Mutations in a minibinder against ribosomal protein uL24

The target is large ribosomal subunit protein uL24.

Target sequence: MAKIKKGDLVQVITGAKAERGGDRGKQGKVLRVFPDTNRVLVEGINRVTKHTKVGQSQRGTKTGGIEVVEASIHISNVALVDPSTKKPTRVGFRTETVERNGKKREVRVRVAKSSGKDI

Starting binder sequence: SNKSYVFQLKNKKGEIDLRLELIADKKGNYTVVFFAEEETEENSKILVSTLSEIADSIGMKKNMKEKILKKLREEIKKGKEGFTVKPEDVQ

Backbone model:
């Protein structure tokens, strides 16, 4: 599960189905990863109604009201999506040599096992 | 099912600048997830005061509130972005 990165496409694999007001089956882009709690923010997923503190919806701007925002979701509730098939996939790796500042080094590139393509 | 309580601020570019989320589960565990773009004393005070206000609004027990606030201050200093407090941690 430490494989999820900001920008990844993920699918919710737990909870109530979308037809029943839940998020299961929905896909979204990862907005942020919180490694210390194994949680992620996923665009359009786990949206909750919140009250902002008076004058605190933007720094230095006084605003108030009810706002709908994404709450975090635990990474065990999502799967990485293969961009080519648009379906959940297991993840493998390949080694690639890249050049940074004139130096060569090897990096591991995530690969969707379903298609063999890079994630 | 879990309940989430979210506070967040965005900068002028629309990016999350400061965020705190409190997650309560049915077992009485509380998870705090937080982020500050800059680790300033002002931002730390906002995170702590916000968690205190949320704790009060949901009727959190006094000893749990004291523990969770103490833990938040500690984890902010460590540069962490979250933690969990369980009922057994409050004895």
């Amino acid at each position: 599960m430490a494989k999820i990165k900001k920008g990844d496409l993920v699918q919710v694999i737990t909870g109530a189905k979308a037809e029943r007001g839940g998020d299961r089956g929905k896909q979204g882009k990862v907005l942020r990863v919180f490694p210390d709690t194994n949680r992620v923010l996923v665009e359009g997923i786990n949206r909750v109604t919140k009250h902002t503190k008076v004058g605190q919806s933007q720094r230095g701007t006084k605003t108030g009201g009810i706002e709908v925002v994404e709450a975090s979701i635990h990474i065990s509730n999502v799967a990485l999506v293969d961009p080519s098939t648009k379906k959940p996939t297991r993840v493998g790796f390949r080694t690639e040599t890249v050049e940074r500042n004139g130096k060569k080094r090897e990096v591991r590139v995530r690969v969707a096992k379903s298609s063999g393509k890079d994630i | 099912s879990n309940k989430s309580y979210v506070f967040q601020l965005k900068n002028k570019k629309g990016e999350i600048d400061l965020r705190l989320e409190l997650i309560a589960d049915k077992k009485g565990n509380y998870t705090v997830v937080f982020f500050a773009e800059e680790e300033t004393e002002e931002n730390s005070k906002i995170l702590v005061s916000t968690l205190s206000e949320i704790a009060d609004s949901i009727g959190m027990k006094k000893n749990m509130k004291e523990k969770i606030l103490k833990k938040l201050r500690e984890e902010i200093k460590k540069g962490k972005e979250g933690f969990t407090v369980k009922p057994e941690d409050v004895q």

However plausible they appear, the structures and binding effects described here are all computed predictions, not measurements.

1. The first step applies K13N+T31I to the starting binder. Its loop residue Lys13 has no stable contact with the target, while Thr31, on strand 3, rests against target Thr37. The modelled interaction gets stronger, and this design becomes the running best. Asn13 also stays clear of the target, and Ile31 still meets target Thr37. Isoleucine may offer the threonine's methyl group more nonpolar surface, but the contacts do not show which mutation matters.

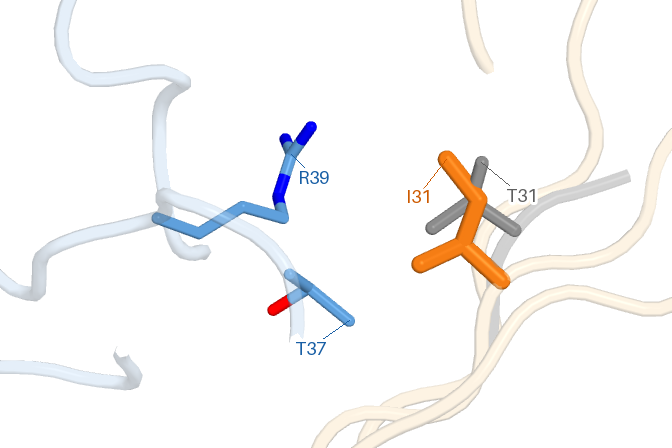
T31I beside target Thr37 and Arg39, with the old side chain in gray, the new one in orange and target residues in blue. Each close-up shows one of several predicted models, with close polar atoms joined by dashes; the description keeps to bonds found in a majority of the models.

2. R19M+F83Q replaces binder Arg19, which reaches from strand 2 to target Leu41 and hydrogen-bonds to the backbone of target Glu70, and Phe83, which grazes target Thr37. The pair is computed to be unfavorable and is dropped. Met19 keeps the Leu41 contact without the hydrogen bond, and Gln83 remains marginal. Binder Asp17 also loses its salt bridge to target Arg59. The cost may come from giving up polar contacts with nothing in return.

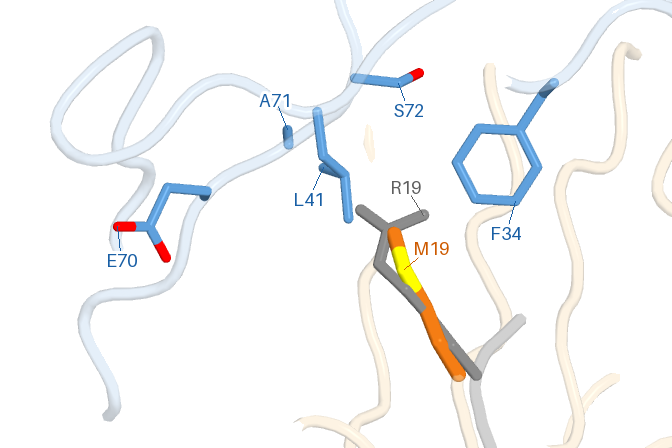
R19M with target Phe34, Leu41, Glu70, Ala71 and Ser72.

3. In L18F+E81D, binder Leu18 lies outside the interface, whereas the loop residue Glu81 forms a salt bridge with target Arg32 and bonds through its backbone to target Asp36. The modelled interaction is essentially unchanged, so the running best stands. Phe18 finds no partner. The shorter Asp81 loses the salt bridge and brings its charge near target Asp36, but it lies against target Phe34 and Asp36 and hydrogen-bonds to the latter. These gains and losses plausibly cancel.

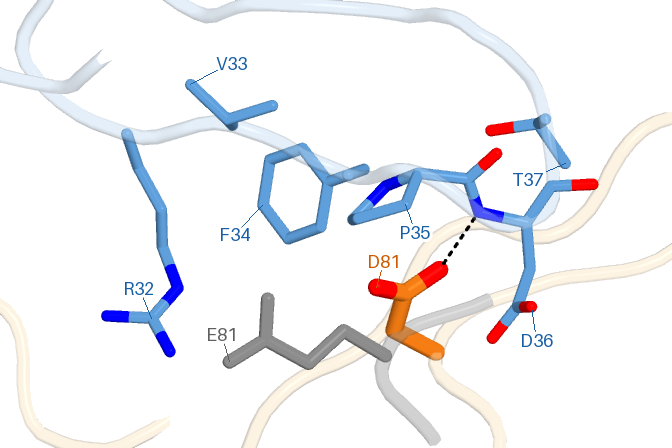
E81D with the target segment from Arg32 to Thr37.

4. V33W+F35E alters binder strand 3, where Val33 sits against target Phe34 and Thr37, and Phe35 against target Arg32. The modelled interaction gets much weaker, and both mutations are discarded. The binder can no longer be placed reliably, so its new contacts are unknown. Tryptophan may be too large for the valine's space, and glutamate, despite complementing arginine's charge, removes a broad aromatic surface.

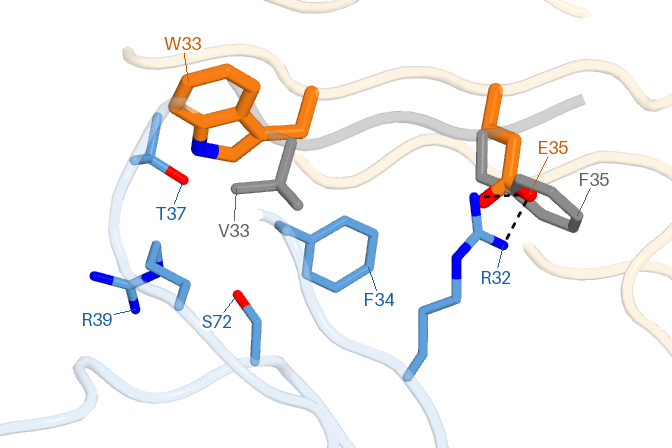
V33W+F35E with target Arg32, Phe34, Thr37, Arg39 and Ser72.

5. L9Q+I31T changes binder Leu9, on strand 1 at the fringe of target Ser57 and Arg59, and reverts Ile31, which touches target Thr37. The computed effect is about neutral, and the running best is retained. Gln9 has no lasting contact, Thr31 still meets Thr37, and the salt bridge from binder Asp17 to target Arg59 disappears. Unless the mutations offset each other, isoleucine at position 31 matters less than step 1 might suggest.

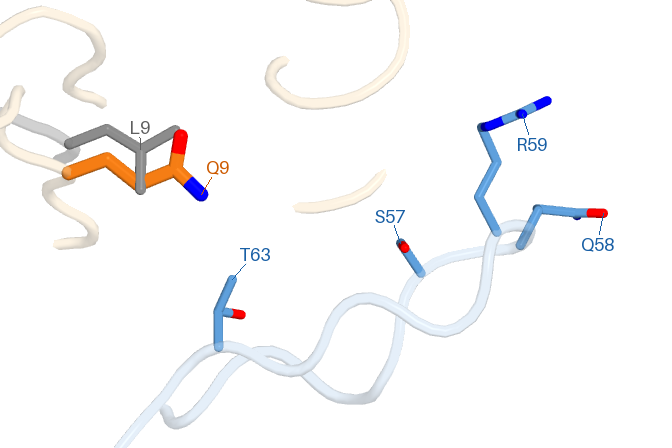
L9Q with target Ser57, Gln58, Arg59 and Thr63.

6. F34W+E81Q enlarges the binder's Phe34, which only brushes the target's own Phe34, and neutralizes binder Glu81, the salt-bridge partner of target Arg32. This step is computed to be unfavorable and is not kept. Trp34 stays peripheral, while Gln81 retains the backbone hydrogen bond to target Asp36 but has no salt bridge. Binder Gln8 also leaves target Val69. Since step 3 loses the same bridge without a net penalty, the missing negative charge or the tryptophan's bulk may matter more than the bridge itself.

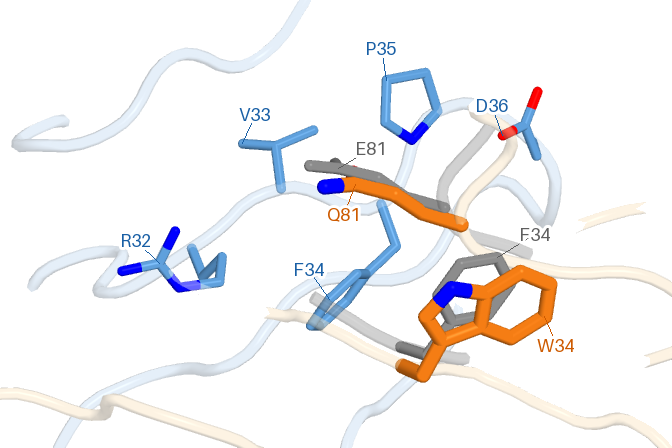
F34W+E81Q with target residues Arg32 through Asp36.

7. I46H+G82H places histidines at binder Ile46, a helix residue with no regular target contact, and Gly82, on strand 4 just within reach of target Asp36 and Thr37. The modelled interaction becomes far weaker, leaving the running best as it is. No dependable bound arrangement emerges. A ring in place of glycine could crowd the target loop, or losing the isoleucine could disturb the binder's own fold.

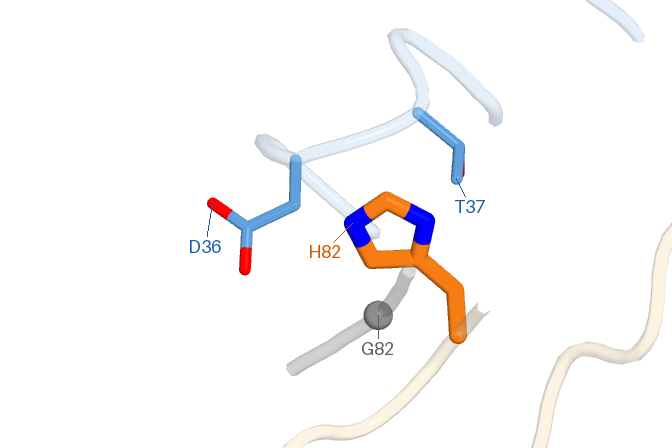
G82H with target Asp36 and Thr37.

8. L18R+R19F changes neighbors on binder strand 2: Leu18, which has no target partner, and Arg19, which contacts target Leu41 and the Glu70 backbone. The result is computed to be favorable, and both mutations enter the running best. Arg18 makes no stable contact, but Phe19 lies against target Phe34 as well as Leu41. Binder Val6 gains target Val48 and binder Ile54 gains target His51, although the Glu70 hydrogen bond and binder Asp17's salt bridge are lost. The ring probably repays those losses by covering more hydrophobic surface than methionine does in step 2.

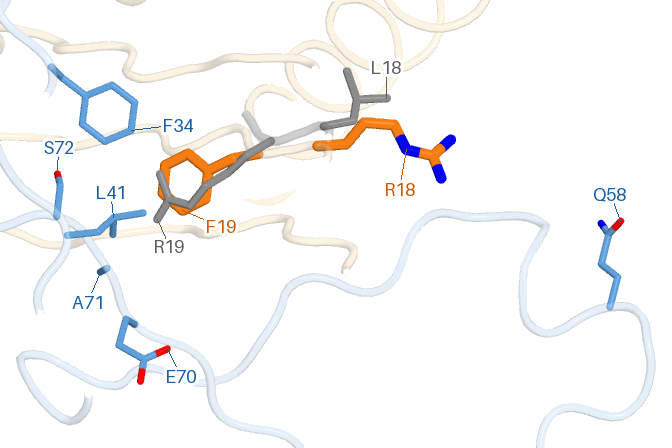
L18R+R19F with target Phe34, Leu41, Gln58 and Glu70 through Ser72.

9. I23Q+V33H substitutes polar side chains for binder Ile23, which leans from strand 2 on target Arg39, and Val33, which touches target Phe34. The combination is computed to be strongly unfavorable and is set aside. The binder's position is too uncertain to assign contacts. As in step 4, a bulky ring at position 33 may not fit, though the loss of Ile23 could also contribute.

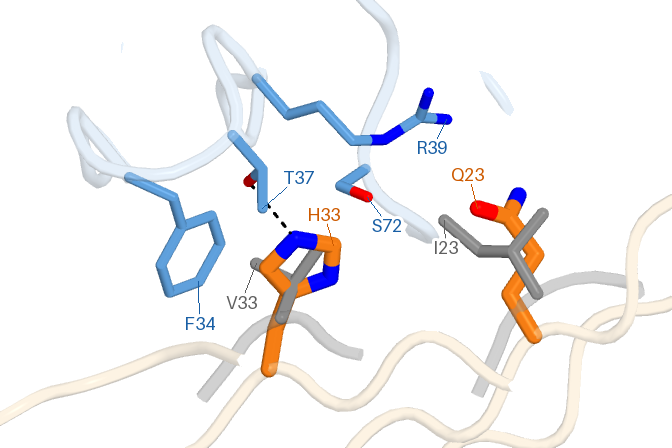
I23Q+V33H with target Phe34, Thr37, Arg39 and Ser72.

10. I46Q+E53L acts on the binder helix. Ile46 now skims target Lys53, while Glu53 forms a salt bridge with that lysine, hydrogen-bonds to target His51 and the Val54 backbone, and rests on Val54. The modelled interaction gets weaker, and neither mutation is retained. Both new side chains lack stable target contacts, and binder Val6, Phe7 and Gln8 lose their links to target His51, Lys53 and Lys50, respectively. Leucine cannot reproduce the carboxylate's bonds, which may hold this target loop against strand 1.

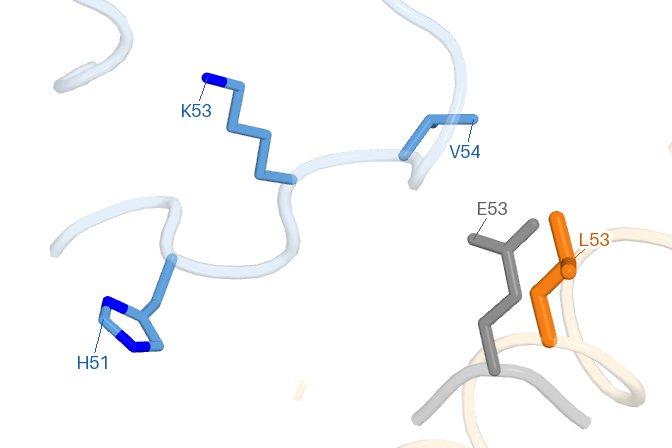
E53L with target His51, Lys53 and Val54.

11. E53V+I54V replaces the same binder glutamate together with Ile54, which contacts target His51. The pair is computed to be unfavorable, so the running best stays. Neither valine engages the target. Binder Val6 loses its backbone pairing with target His51, and binder Phe7 and Ser49 part from target Lys53. The resemblance to step 10 points to the loss of Glu53, although shortening Ile54 may add to the cost.

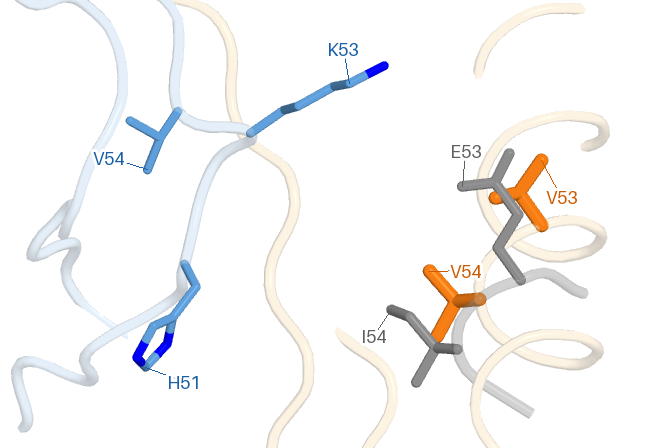
E53V+I54V with target His51, Lys53 and Val54.

12. L9E+V33N exchanges binder Leu9, now in slight contact with target Lys50, and Val33, which sits against target Phe34. The modelled interaction gets stronger, and the pair is carried forward. Glu9 only grazes target Arg59. Asn33 touches target Phe34 and Thr37 and hydrogen-bonds to Thr37 and Ser72. Binder Phe7 gains target His51, while binder Glu21 loses target Ala71. Asparagine seems compact enough to fit where tryptophan and histidine may not, while satisfying nearby hydroxyl groups, but its effect is not separated from that of Glu9.

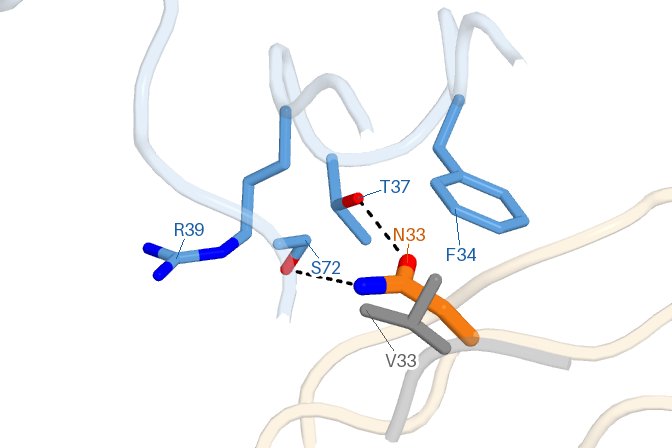
V33N with target Phe34, Thr37, Arg39 and Ser72.

13. N11L+I16K changes a binder loop in which Asn11 lightly touches target Arg59 and Ile16 brushes target Leu41. The step is computed to be unfavorable and is abandoned. Neither new residue holds a target contact, binder Val6 loses its backbone bond to target His51, and binder Phe7 leaves target His51 and Lys53. The faint original contacts do not explain this well; an indirect shift of strand 1 is possible.

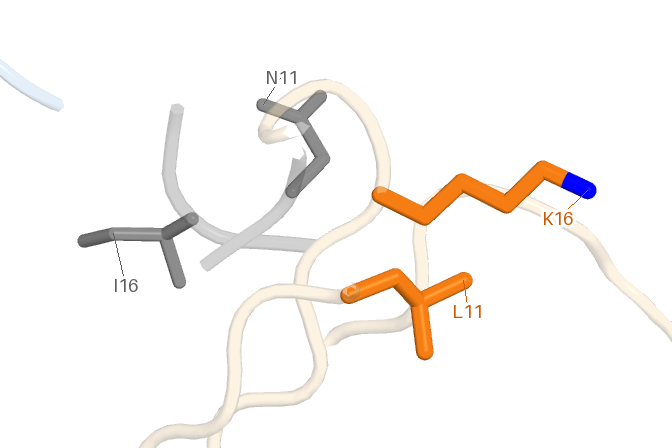
N11L+I16K, with the old binder overlaid on the new pose and no target residue near enough to draw.

14. F35Q+S49E replaces binder Phe35, which lies against target Arg32 and Phe34, and the helix residue Ser49, which hydrogen-bonds to target Lys53. The modelled interaction gets much weaker, and the running best is unchanged. Gln35 touches and hydrogen-bonds to Arg32 but loses target Phe34, and Glu49 forms no salt bridge. Binder Glu9 gains a bond to target Ser57, but Val6 loses target Val48, and both Val6 and Phe7 lose target His51. The new hydrogen bonds apparently cannot replace the aromatic packing and the hold on the target loop.

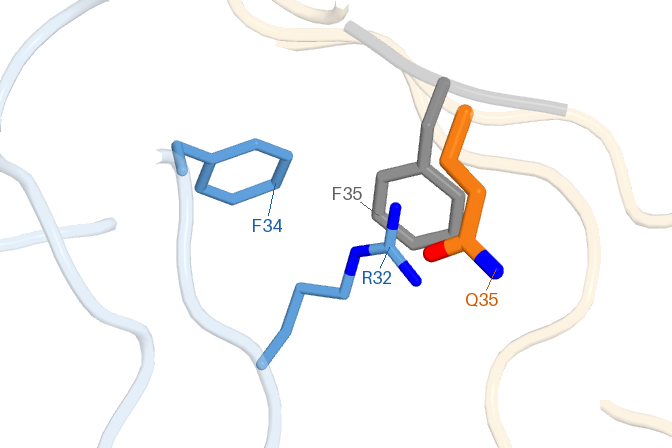
F35Q with target Arg32 and Phe34.

15. I16T+E53D alters binder Ile16, at the edge of target Leu41, and shortens Glu53, the partner of target His51, Lys53 and Val54. These mutations are computed to be unfavorable and are left behind. Neither Thr16 nor Asp53 keeps a stable contact. Binder Phe7 separates from the target loop, and binder Thr50 loses its hydrogen bond to target Lys53. Because aspartate preserves the charge, the result suggests that glutamate's reach matters too.

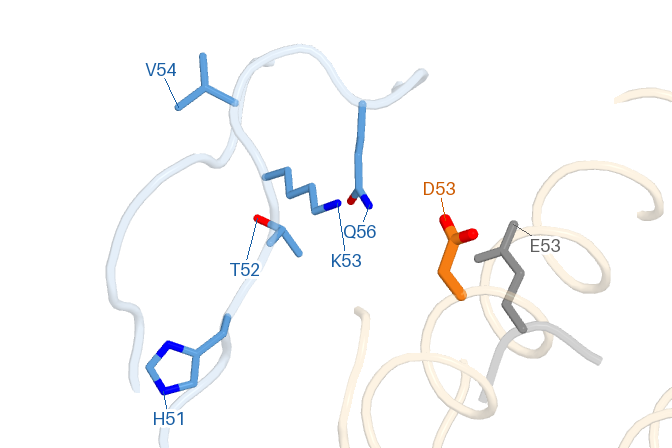
E53D with target His51, Thr52, Lys53, Val54 and Gln56.

16. In F7L+K80Y, binder Phe7 starts against target His51 and Lys53, and the loop residue Lys80 against target Asp36. The modelled interaction weakens, so the pair is dropped. Leu7 has no lasting contact, and Tyr80 hardly reaches Asp36. Binder Gln8 gains a bond to the target Glu70 backbone, but binder Ser49, Thr50 and Glu53 lose hydrogen bonds to target Lys53 or His51. The phenyl ring may help position that loop, and removing a positive charge beside Asp36 may also hurt.

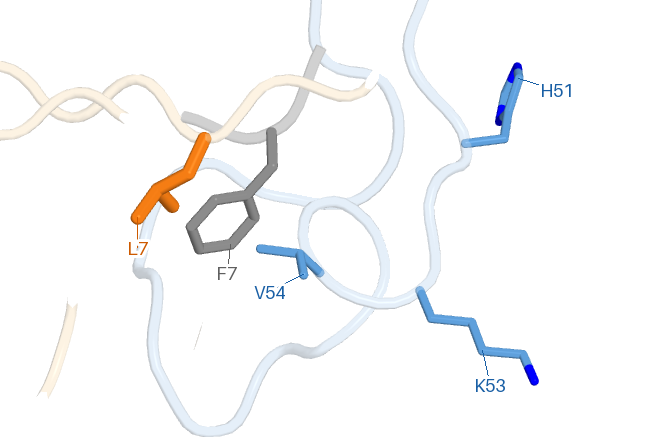
F7L with target His51, Lys53 and Val54.

17. S4I+R18E enlarges binder Ser4, on strand 1 at the margin of target Val48 and Ala71, and reverses the charge of Arg18, which lies near the likewise positive target Arg59. The change is computed to be unfavorable and is not adopted. Ile4 settles against Ala71, but Glu18 does not pair with Arg59. Binder Phe7, Asn33 and Thr50 lose contacts with target His51, Ser72 and Lys53, respectively. These scattered losses seem to outweigh the added packing and any relief of repulsion.

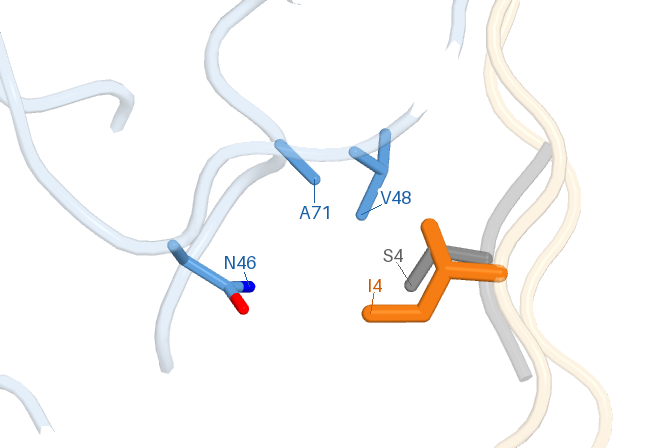
S4I with target Asn46, Val48 and Ala71.

18. F19Y+I31T adds a hydroxyl to binder Phe19, which covers target Phe34 and Leu41, and reverts Ile31 beside target Thr37. The modelled interaction gets far weaker, and the running best is kept. Both new residues retain the same partners. Binder Glu21 and Glu53 gain packing with target Ala71 and Lys53, respectively, while Glu53 loses its bond to target His51. These shifts hardly explain so large an effect. Since I31T is tolerated in step 5, burial of the tyrosine hydroxyl is a possible cause.

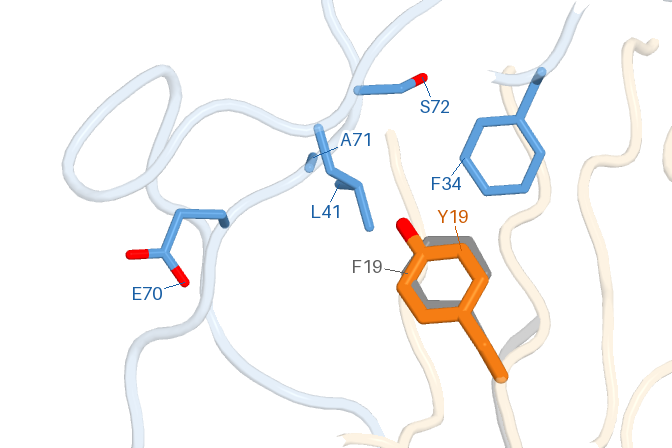
F19Y with target Phe34, Leu41, Glu70, Ala71 and Ser72.

19. V6T+E21D changes binder Val6, which nestles among target Val48, Val69 and Ala71 and pairs its backbone with that of target His51, and Glu21, which touches and hydrogen-bonds to target Ser72. The step is computed to be strongly unfavorable and is discarded. Thr6 keeps only Val69, while Asp21 preserves the hydrogen bonds but not the packing. Binder Gln8 gains a bond to the target Glu70 backbone, but binder Phe7 and Ser49 release the target loop. A hydroxyl probably suits the hydrophobic patch poorly, though the shorter acid may share responsibility.

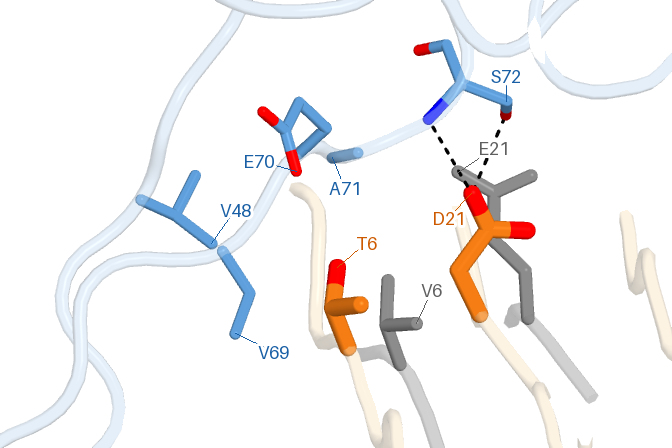
V6T+E21D with target Val48, Val69, Glu70, Ala71 and Ser72.

The best design overall comes from step 12 and carries L9E+K13N+L18R+R19F+T31I+V33N. Its modelled interaction is much stronger than that of the starting binder, and its interface is predicted with confidence.

Final binder sequence: SNKSYVFQEKNKNGEIDRFLELIADKKGNYIVNFFAEEETEENSKILVSTLSEIADSIGMKKNMKEKILKKLREEIKKGKEGFTVKPEDVQ

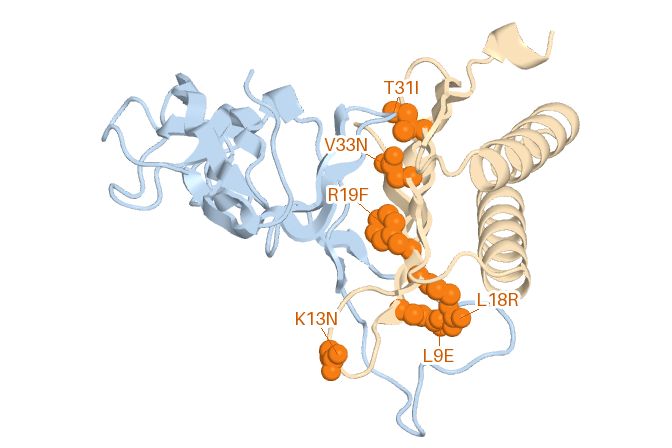
The whole final complex, with the target in pale blue, the binder in pale orange and side chains that differ from the start as orange spheres.

Because the mutations come in pairs, the preferences of individual positions remain inferences. On the binder's sheet, the predictions favor valine at position 6 against target Val48, Val69 and Ala71, phenylalanine at 19 over target Phe34 and Leu41, and phenylalanine at 35 against target Arg32 and Phe34. Beside these nonpolar contacts they favor a compact hydrogen-bonding residue, asparagine, at 33 to meet target Thr37 and Ser72, with binder Glu21 also engaging Ser72 and Ile23 resting on target Arg39.

For the target loop from Lys50 to Val54, the predictions favor an aromatic ring at binder position 7 and the full length and charge of glutamate at 53, supported by Ser49, Thr50 and Ile54. Near target Arg32 and Asp36, they favor keeping binder Lys80 and an acidic residue at 81. They argue against bulky rings at binder positions 33 and 82, against nonpolar or shorter replacements for Glu53, and against polar groups at 6, 19 and 35, even when the substitution looks conservative.